Biochemist: The target is the beta-grasp domain of glutamine synthetase from Panulirus argus: CQAMYIWVDGTGENLRSKTRTLNFTPKSPSELPIWNFDGSSTGQAERSNSDVYLYPVAVYRDPFRLGNNKLVLCETYKYNK

The starting binder is a 123-residue nanobody: DVQLVESGGGLVQPGGSLRLSCAASGFTLSTAYTGWFRQAPGKEREFIGAIVDSEGGPFYAVSVKGRFTISRDNSKNTLYLQMNSLRPEDTAVYYCAALRIYRGRIYDPDLYWGQGTLVTVSS

Here is the predicted structure of the unmutated complex.
């Protein structure tokens, strides 16, 4: 099962995505792992907690890949303010 | 209104190339999960490839990987399909499709479809 995590970038205008392979077919957002990406672009990695976390909030069947593949809509959170 | 209009289809010899265009209106492609399908006569619709964000790049069905390239020009609100090394089995009506994801939400879970553009690969 390919699960494509989708979120909106910091500008609020553009989609971002990241895909992971799962060994099971999720039925709800609570079954999906919280994921993250490095939010630093110019040295934020030198600051503590520069990761941006992806919290699944909705799960849909992927209308392009089809099958048991999923779209995972996410909200983003940072440790820092 | 939301509209997708494909163009660029035609008759081409095996081994040839074509570039298809899909002009979108009524929504912004950068806020949508977009891609291409095709349907040959008497066959079920087949997924070709899709793109969500330009940084992650497009992804493709195995049948076309390495021969077809998807790109998107957000300034023209247009999705492209570059088809190279065409084969007779690529003959089909090609459809552009979009799933709108407005501000991180899906309000309409159905894909929006274009009318299609015919590609015929034959000697």
């Amino acid at each position: 099962c390919q699960a494509m995590y989708i979120w909106v970038d910091g500008t609020g205008e553009n989609l971002r995505s990241k895909t992971r392979t799962l060994n099971f077919t999720p039925k709800s957002p609570s079954e999906l792992p919280i994921w993250n990406f490095d939010g630093s672009s110019t040295g934020q990695a030198e600051r503590s907690n520069s990761d941006v976390y992806l919290y699944p909030v909705a799960v849909y069947r992927d209308p392009f890949r089809l099958g048991n593949n999923k779209l995972v809509l996410c909200e983003t959170y940072k440790y820092n303010k | 209104d939301v509209q997708l209009v494909e163009s660029g289809g035609g008759l081409v010899q095996p081994g040839g190339s074509l570039r298809l265009s899909c002009a979108a209106s009524g929504f912004t492609l950068s806020t949508a999960y977009t891609g291409w399908f095709r349907q040959a006569p008497g066959k079920e619709r087949e997924f070709i490839g899709a793109i969500v964000d330009s940084e992650g790049g497009p992804f493709y069905a195995v049948s076309v990987k390495g021969r077809f390239t998807i790109s998107r020009d957000n300034s023209k609100n247009t999705l492209y399909l570059q088809m190279n090394s065409l084969r007779p089995e690529d003959t089909a009506v090609y459809y552009c499709a979009a799933l709108r994801i407005y501000r991180g939400r899906i309000y309409d879970p159905d894909l929006y479809w274009g009318q299609g553009t015919l590609v015929t690969v034959s000697s």

Where do they meet?

Structural biologist: Every structure and binding outcome here is computed, with nothing measured at the bench. Numbering is sequential along each chain, without an antibody scheme. The target offers a strand surface including Met4, Ile6, Leu15, Arg16 and Leu71, plus loops at Gly12 to Asn14 and Asp62 to Arg65. All three binder CDR loops make contact, and binder Tyr33, Phe37, Phe47, Ala50, Ala97 and Leu111 surround target Phe64.

Biochemist: The first round changes binder serine 30 to threonine and threonine 34 to serine. Suppose I say that impairs recognition. True?

Structural biologist: Not true; predicted recognition improves, and this becomes the running best. In CDR1, Thr30 keeps serine's backbone hydrogen bond with target Leu15 and adds a bond to target Asn14. Residue 34 only grazes target Phe64 either way. The added bond may help, but neither substitution is tested alone.

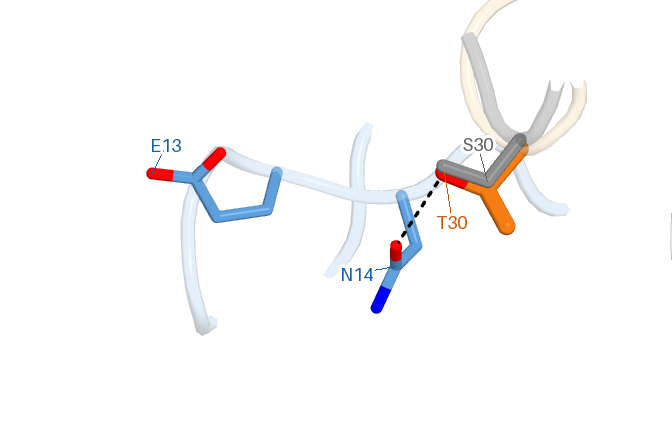
Serine 30 to threonine near target Glu13 and Asn14, with the old side chain gray, the new one orange and target residues blue. These views use one predicted model apiece and draw its polar contacts as dashes; the description keeps to bonds found in a majority of the models.

Biochemist: Does threonine 30 to asparagine outperform the running best?

Structural biologist: No, it is predicted to underperform. Asn30 hydrogen bonds to target Asn14 and the Glu13 backbone, but gives up the backbone pairing with Leu15. Binder Asp53 also loses its bond to the target's Ser17 backbone. The new bond apparently cannot repay those losses along the strand.

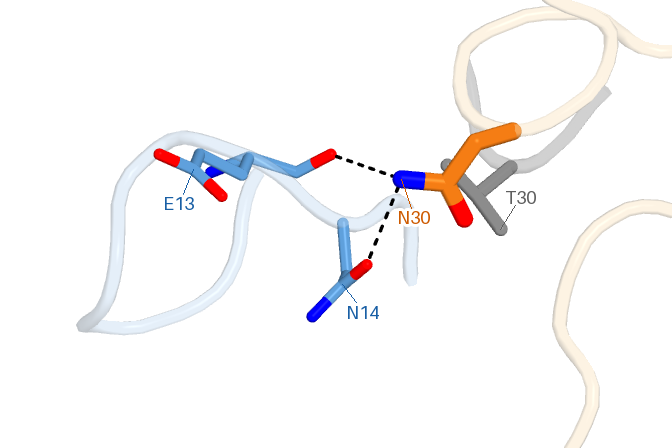
Threonine 30 to asparagine, with target Glu13 and Asn14.

Biochemist: Do glutamate 55 to tyrosine and isoleucine 101 to glutamine together tighten or loosen the complex?

Structural biologist: They loosen the modelled complex. In CDR2, Tyr55 trades a salt bridge with target Arg16 for packing. In CDR3, Gln101 keeps target Leu15 and bonds to the Glu13 backbone, but leaves Ile6. Removing a charge pair or putting an amide on a hydrophobic patch could each be costly.

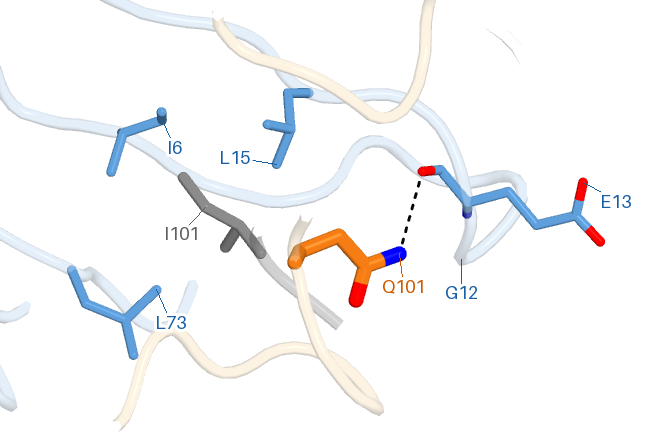
Isoleucine 101 to glutamine, with target Ile6, Glu13 and Leu15.

Biochemist: Does threonine 30 to glutamine weaken the interaction?

Structural biologist: Yes, the predicted interaction weakens. Like asparagine, Gln30 bonds to target Glu13 and Asn14 while losing the backbone pairing with Leu15, although binder Ser54 now pairs there. Both amides seem to seat CDR1 against the strand less well than threonine does.

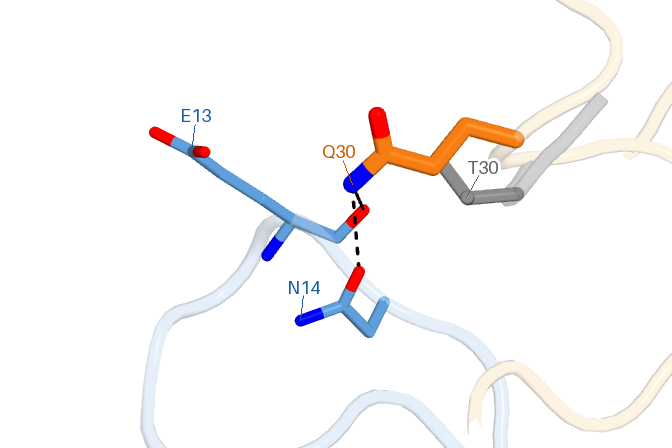
Threonine 30 to glutamine, with target Glu13 and Asn14.

Biochemist: Tyrosine 33 to isoleucine with glycine 104 to leucine would impair recognition. True?

Structural biologist: True, according to the prediction. In CDR1, Tyr33 lies against target Met4, Asp62, Phe64 and Leu71 and hydrogen bonds to Asp62; isoleucine retains only Phe64 and Leu71. Leu104 in CDR3 gains target Val8 and Glu75, but that may not offset losing the ring and its hydroxyl.

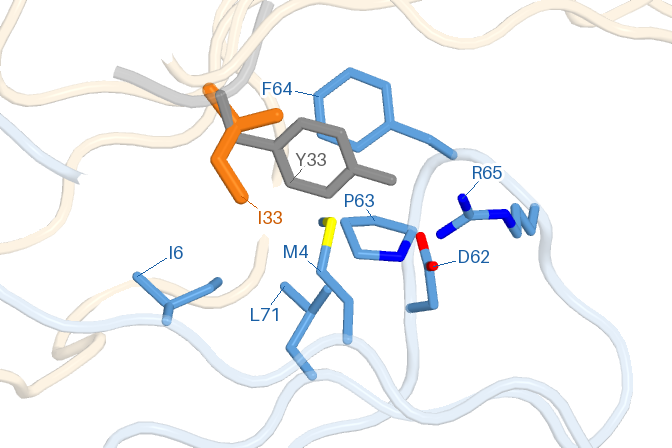
Tyrosine 33 to isoleucine, with target Met4, Asp62, Phe64 and Leu71.

Biochemist: Does isoleucine 101 to tryptophan bind better than the running best?

Structural biologist: No, it is expected to bind less well. Trp101 keeps target Ile6 and Leu15 and reaches Leu73, while binder Thr30 shifts its hydrogen bond from target Asn14 to Glu13. Those contacts don't explain the decline, though the large ring may fit awkwardly.

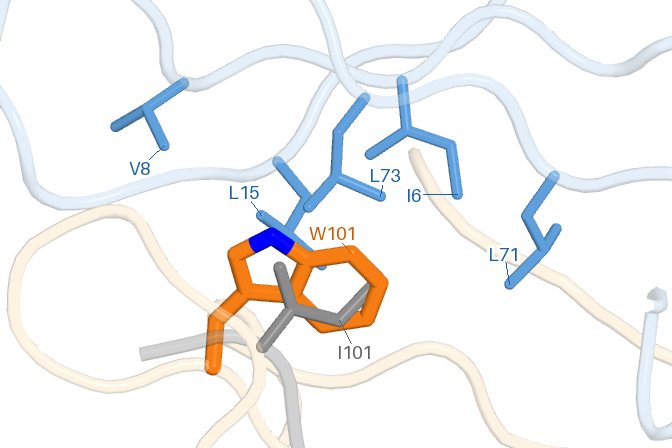
Isoleucine 101 to tryptophan, with target Ile6, Leu15 and Leu73.

Biochemist: Does glycine 104 to tryptophan tighten or loosen the complex?

Structural biologist: Neither; the modelled complex is about as stable, so glycine stays. Gly104 only brushes target Val8 and Leu73, whereas tryptophan rests against Val57 and Glu75. Binder Ile106 gains a hydrogen bond to target Tyr60, and binder Thr30 loses one to target Asn14. The changes may cancel.

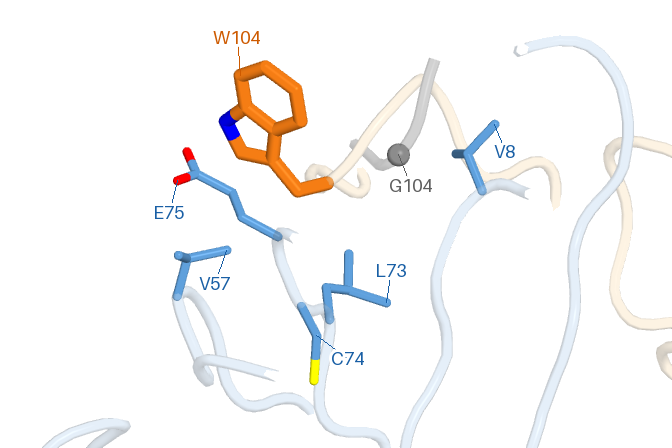
Glycine 104 to tryptophan, with target Val8, Val57, Leu73 and Glu75.

Biochemist: Does tyrosine 33 to valine, paired with valine 52 to tyrosine, weaken the interaction?

Structural biologist: Yes, the predicted weakening is large. Val33 holds only target Phe64. In CDR2, Tyr52 keeps target Met4, exchanges Leu15 and Ser17 for Asp62 and Leu71, and hydrogen bonds to Asp62 and Arg65. A tyrosine reaching similar partners from another loop apparently cannot replace the original arrangement.

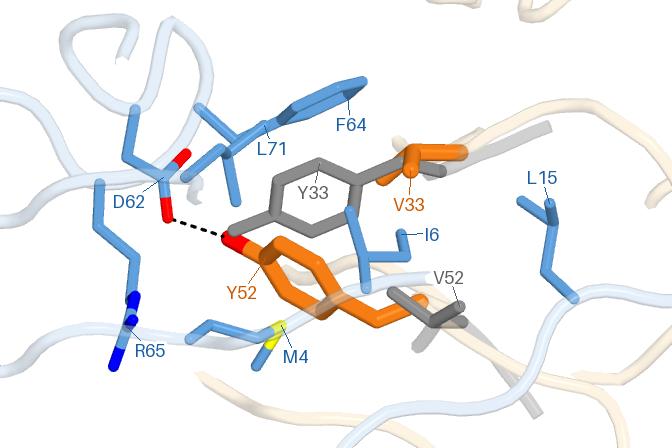
Valine 52 to tyrosine and tyrosine 33 to valine, with target Met4, Asp62, Phe64 and Arg65.

Biochemist: Alanine 97 to methionine with leucine 99 to tyrosine would impair recognition. Is that so?

Structural biologist: No, predicted recognition stays about steady, and neither is kept. In CDR3, Met97 adds target Pro63 to its Phe64 contact, and Tyr99 adds target Leu71 to Pro63. However, binder Ile106 and Leu111 lose packing, so the extra bulk seems merely to redistribute contact.

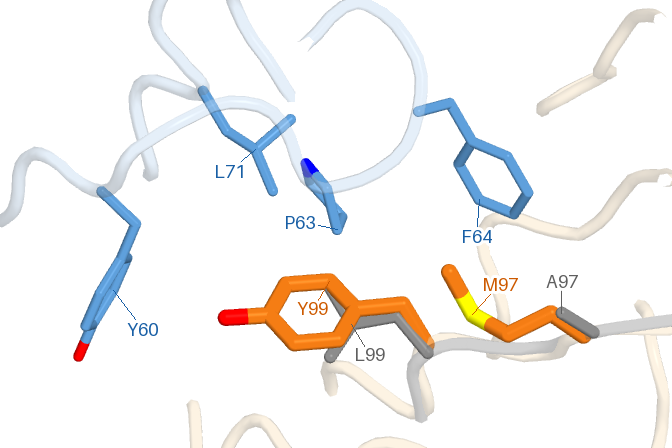
Leucine 99 to tyrosine and alanine 97 to methionine, with target Pro63, Phe64 and Leu71.

Biochemist: Does threonine 31 to histidine with leucine 111 to phenylalanine outperform the running best?

Structural biologist: No, they perform alike in the model, so the running best stands. In CDR1, Thr31 scarcely reaches target Glu13 and Leu15. His31 bonds to that glutamate's backbone, but binder Thr30 loses its bonds to target Asn14 and Leu15, perhaps an even trade. In CDR3, Phe111 covers target Pro63 and Phe64 just as leucine does.

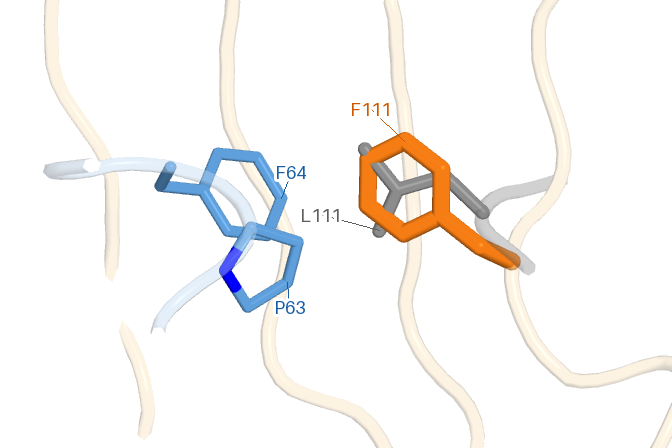
Leucine 111 to phenylalanine, with target Pro63 and Phe64.

Biochemist: This round pairs threonine 31 to tyrosine with arginine 105 to phenylalanine. Tighter or looser?

Structural biologist: Looser, as computed. Tyr31 leans on target Glu13 and bonds to its backbone, while binder Thr30 loses the same bonds as in the previous round. CDR3 residue 105 only skims target Leu73 before and after. The contacts don't reveal why this pair fares worse.

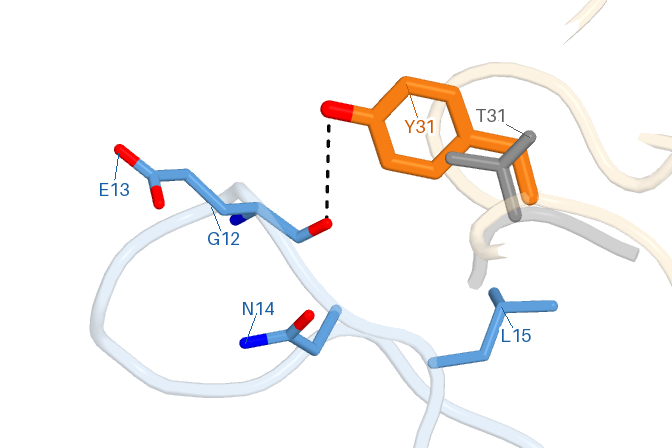
Threonine 31 to tyrosine, with target Glu13, Asn14 and Leu15.

Biochemist: Do glutamate 55 to tryptophan and phenylalanine 59 to tryptophan weaken the interaction?

Structural biologist: Yes, slightly, in the prediction. In CDR2, Trp59 keeps target Arg65 and adds Met4, while Trp55 lies against target Arg16 without a salt bridge. Both variants lacking Glu55 fall behind, suggesting its charge matters, although each carries another substitution.

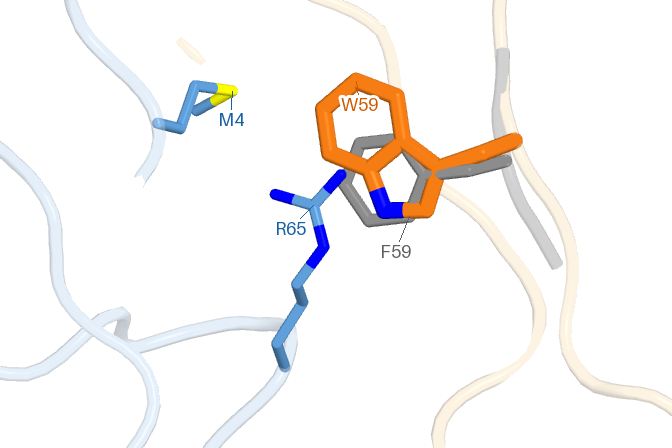
Phenylalanine 59 to tryptophan, with target Met4 and Arg65.

Biochemist: Tyrosine 33 to asparagine would impair recognition. True?

Structural biologist: True, predicted recognition suffers badly. The model finds no reliable placement, so I cannot describe new contacts. Presumably a small amide cannot fill the space among target Met4, Phe64 and Leu71 while also reaching Asp62, as tyrosine does.

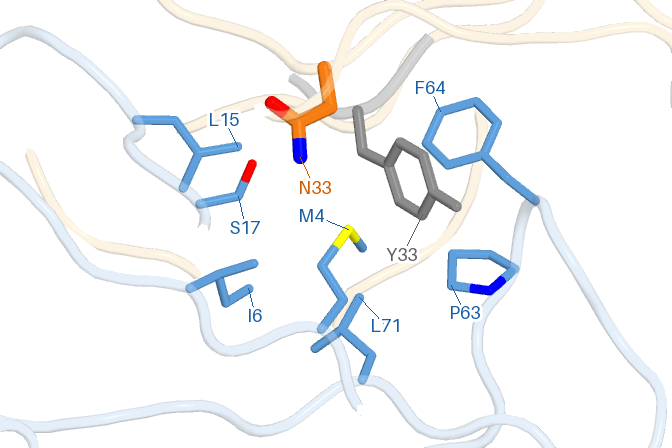
Tyrosine 33 to asparagine, with target Met4, Phe64 and Leu71.

Biochemist: Does threonine 31 to leucine outperform the running best?

Structural biologist: Yes, by a slight predicted margin, and it becomes the running best. Where threonine hardly makes contact, Leu31 nestles against target Val8, Glu13, Asn14 and Leu15. Binder Thr30 keeps its backbone pairing and moves its other hydrogen bond from target Asn14 to Glu13. The added nonpolar burial probably outweighs some packing lost by binder Leu99 and Ile101.

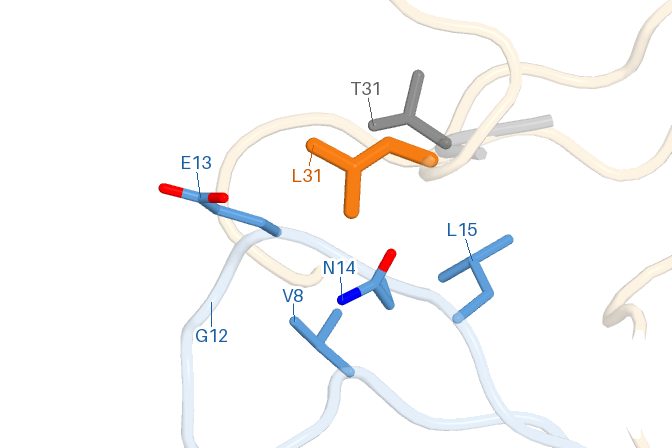
Threonine 31 to leucine, with target Val8, Glu13, Asn14 and Leu15.

Biochemist: Does isoleucine 101 to valine tighten or loosen that complex?

Structural biologist: It tightens the modelled complex slightly and is carried forward. Valine, one carbon smaller, still touches target Leu15, and binder Leu99 now meets target Pro63 and Leu71. A compact hydrophobic residue may let CDR3 settle better, which would also fit the tryptophan and glutamine results here.

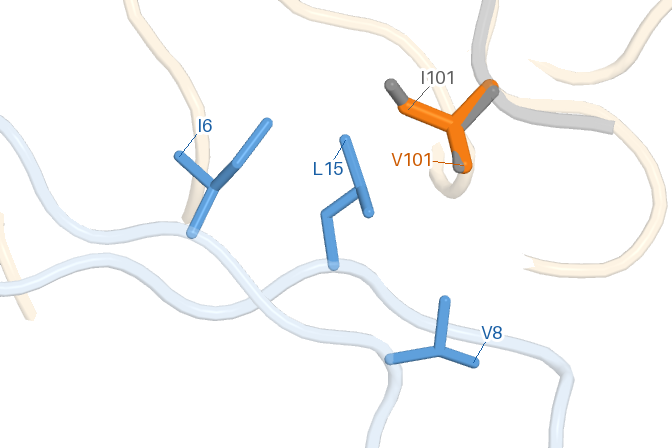
Isoleucine 101 to valine, with target Ile6, Val8 and Leu15.

Biochemist: Does tyrosine 33 to tryptophan weaken the interaction?

Structural biologist: Yes, predicted binding is far weaker, with no trustworthy bound arrangement. Tyr33 fits among target Met4, Asp62, Pro63, Phe64 and Leu71. Tryptophan is bulkier and lacks the hydroxyl for bonding to that aspartate, so being aromatic seems insufficient.

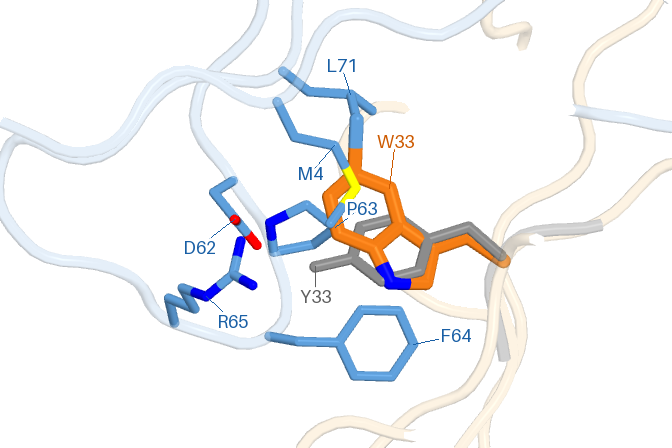
Tyrosine 33 to tryptophan, with target Met4, Asp62, Pro63, Phe64 and Leu71.

Biochemist: Which design ranks highest overall?

Structural biologist: The one combining serine 30 to threonine, threonine 31 to leucine, threonine 34 to serine and isoleucine 101 to valine: DVQLVESGGGLVQPGGSLRLSCAASGFTLTLAYSGWFRQAPGKEREFIGAIVDSEGGPFYAVSVKGRFTISRDNSKNTLYLQMNSLRPEDTAVYYCAALRVYRGRIYDPDLYWGQGTLVTVSS

It is predicted to bind far better than the start, with moderate confidence in the interface.

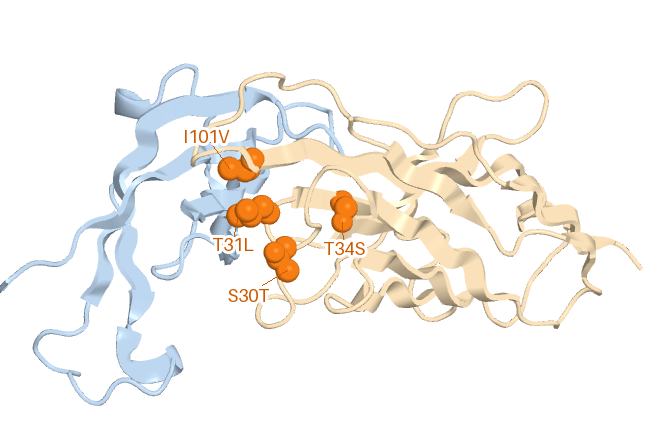
The whole final complex, with the target pale blue, the binder pale orange and side chains that differ from the start as orange spheres.

Biochemist: So what does this target want from a binder?

Structural biologist: Most clearly, the predictions favor tyrosine at binder position 33, packed beside target Phe64 and hydrogen bonded to Asp62. Every variant replacing it falls behind. Binder Phe37, Phe47, Ala50, Ala97 and Leu111 complete the hydrophobic pocket for that phenylalanine, although the first three are never varied.

Along the target's strand, they favor binder Thr30 with its backbone paired to target Leu15 and, by slight margins, leucine at 31 and valine at 101. Ser34 accompanies these, its own contribution unknown. Binder Glu55 and Asp53 appear worth keeping for their polar contacts with target Arg16 and Ser17.

The predictions argue against amides at binder position 30 and tryptophan at 101. Larger side chains at 97, 99, 104 and 111 bring no predicted gain in the combinations tried, so extra contact alone is a poor reason to add bulk.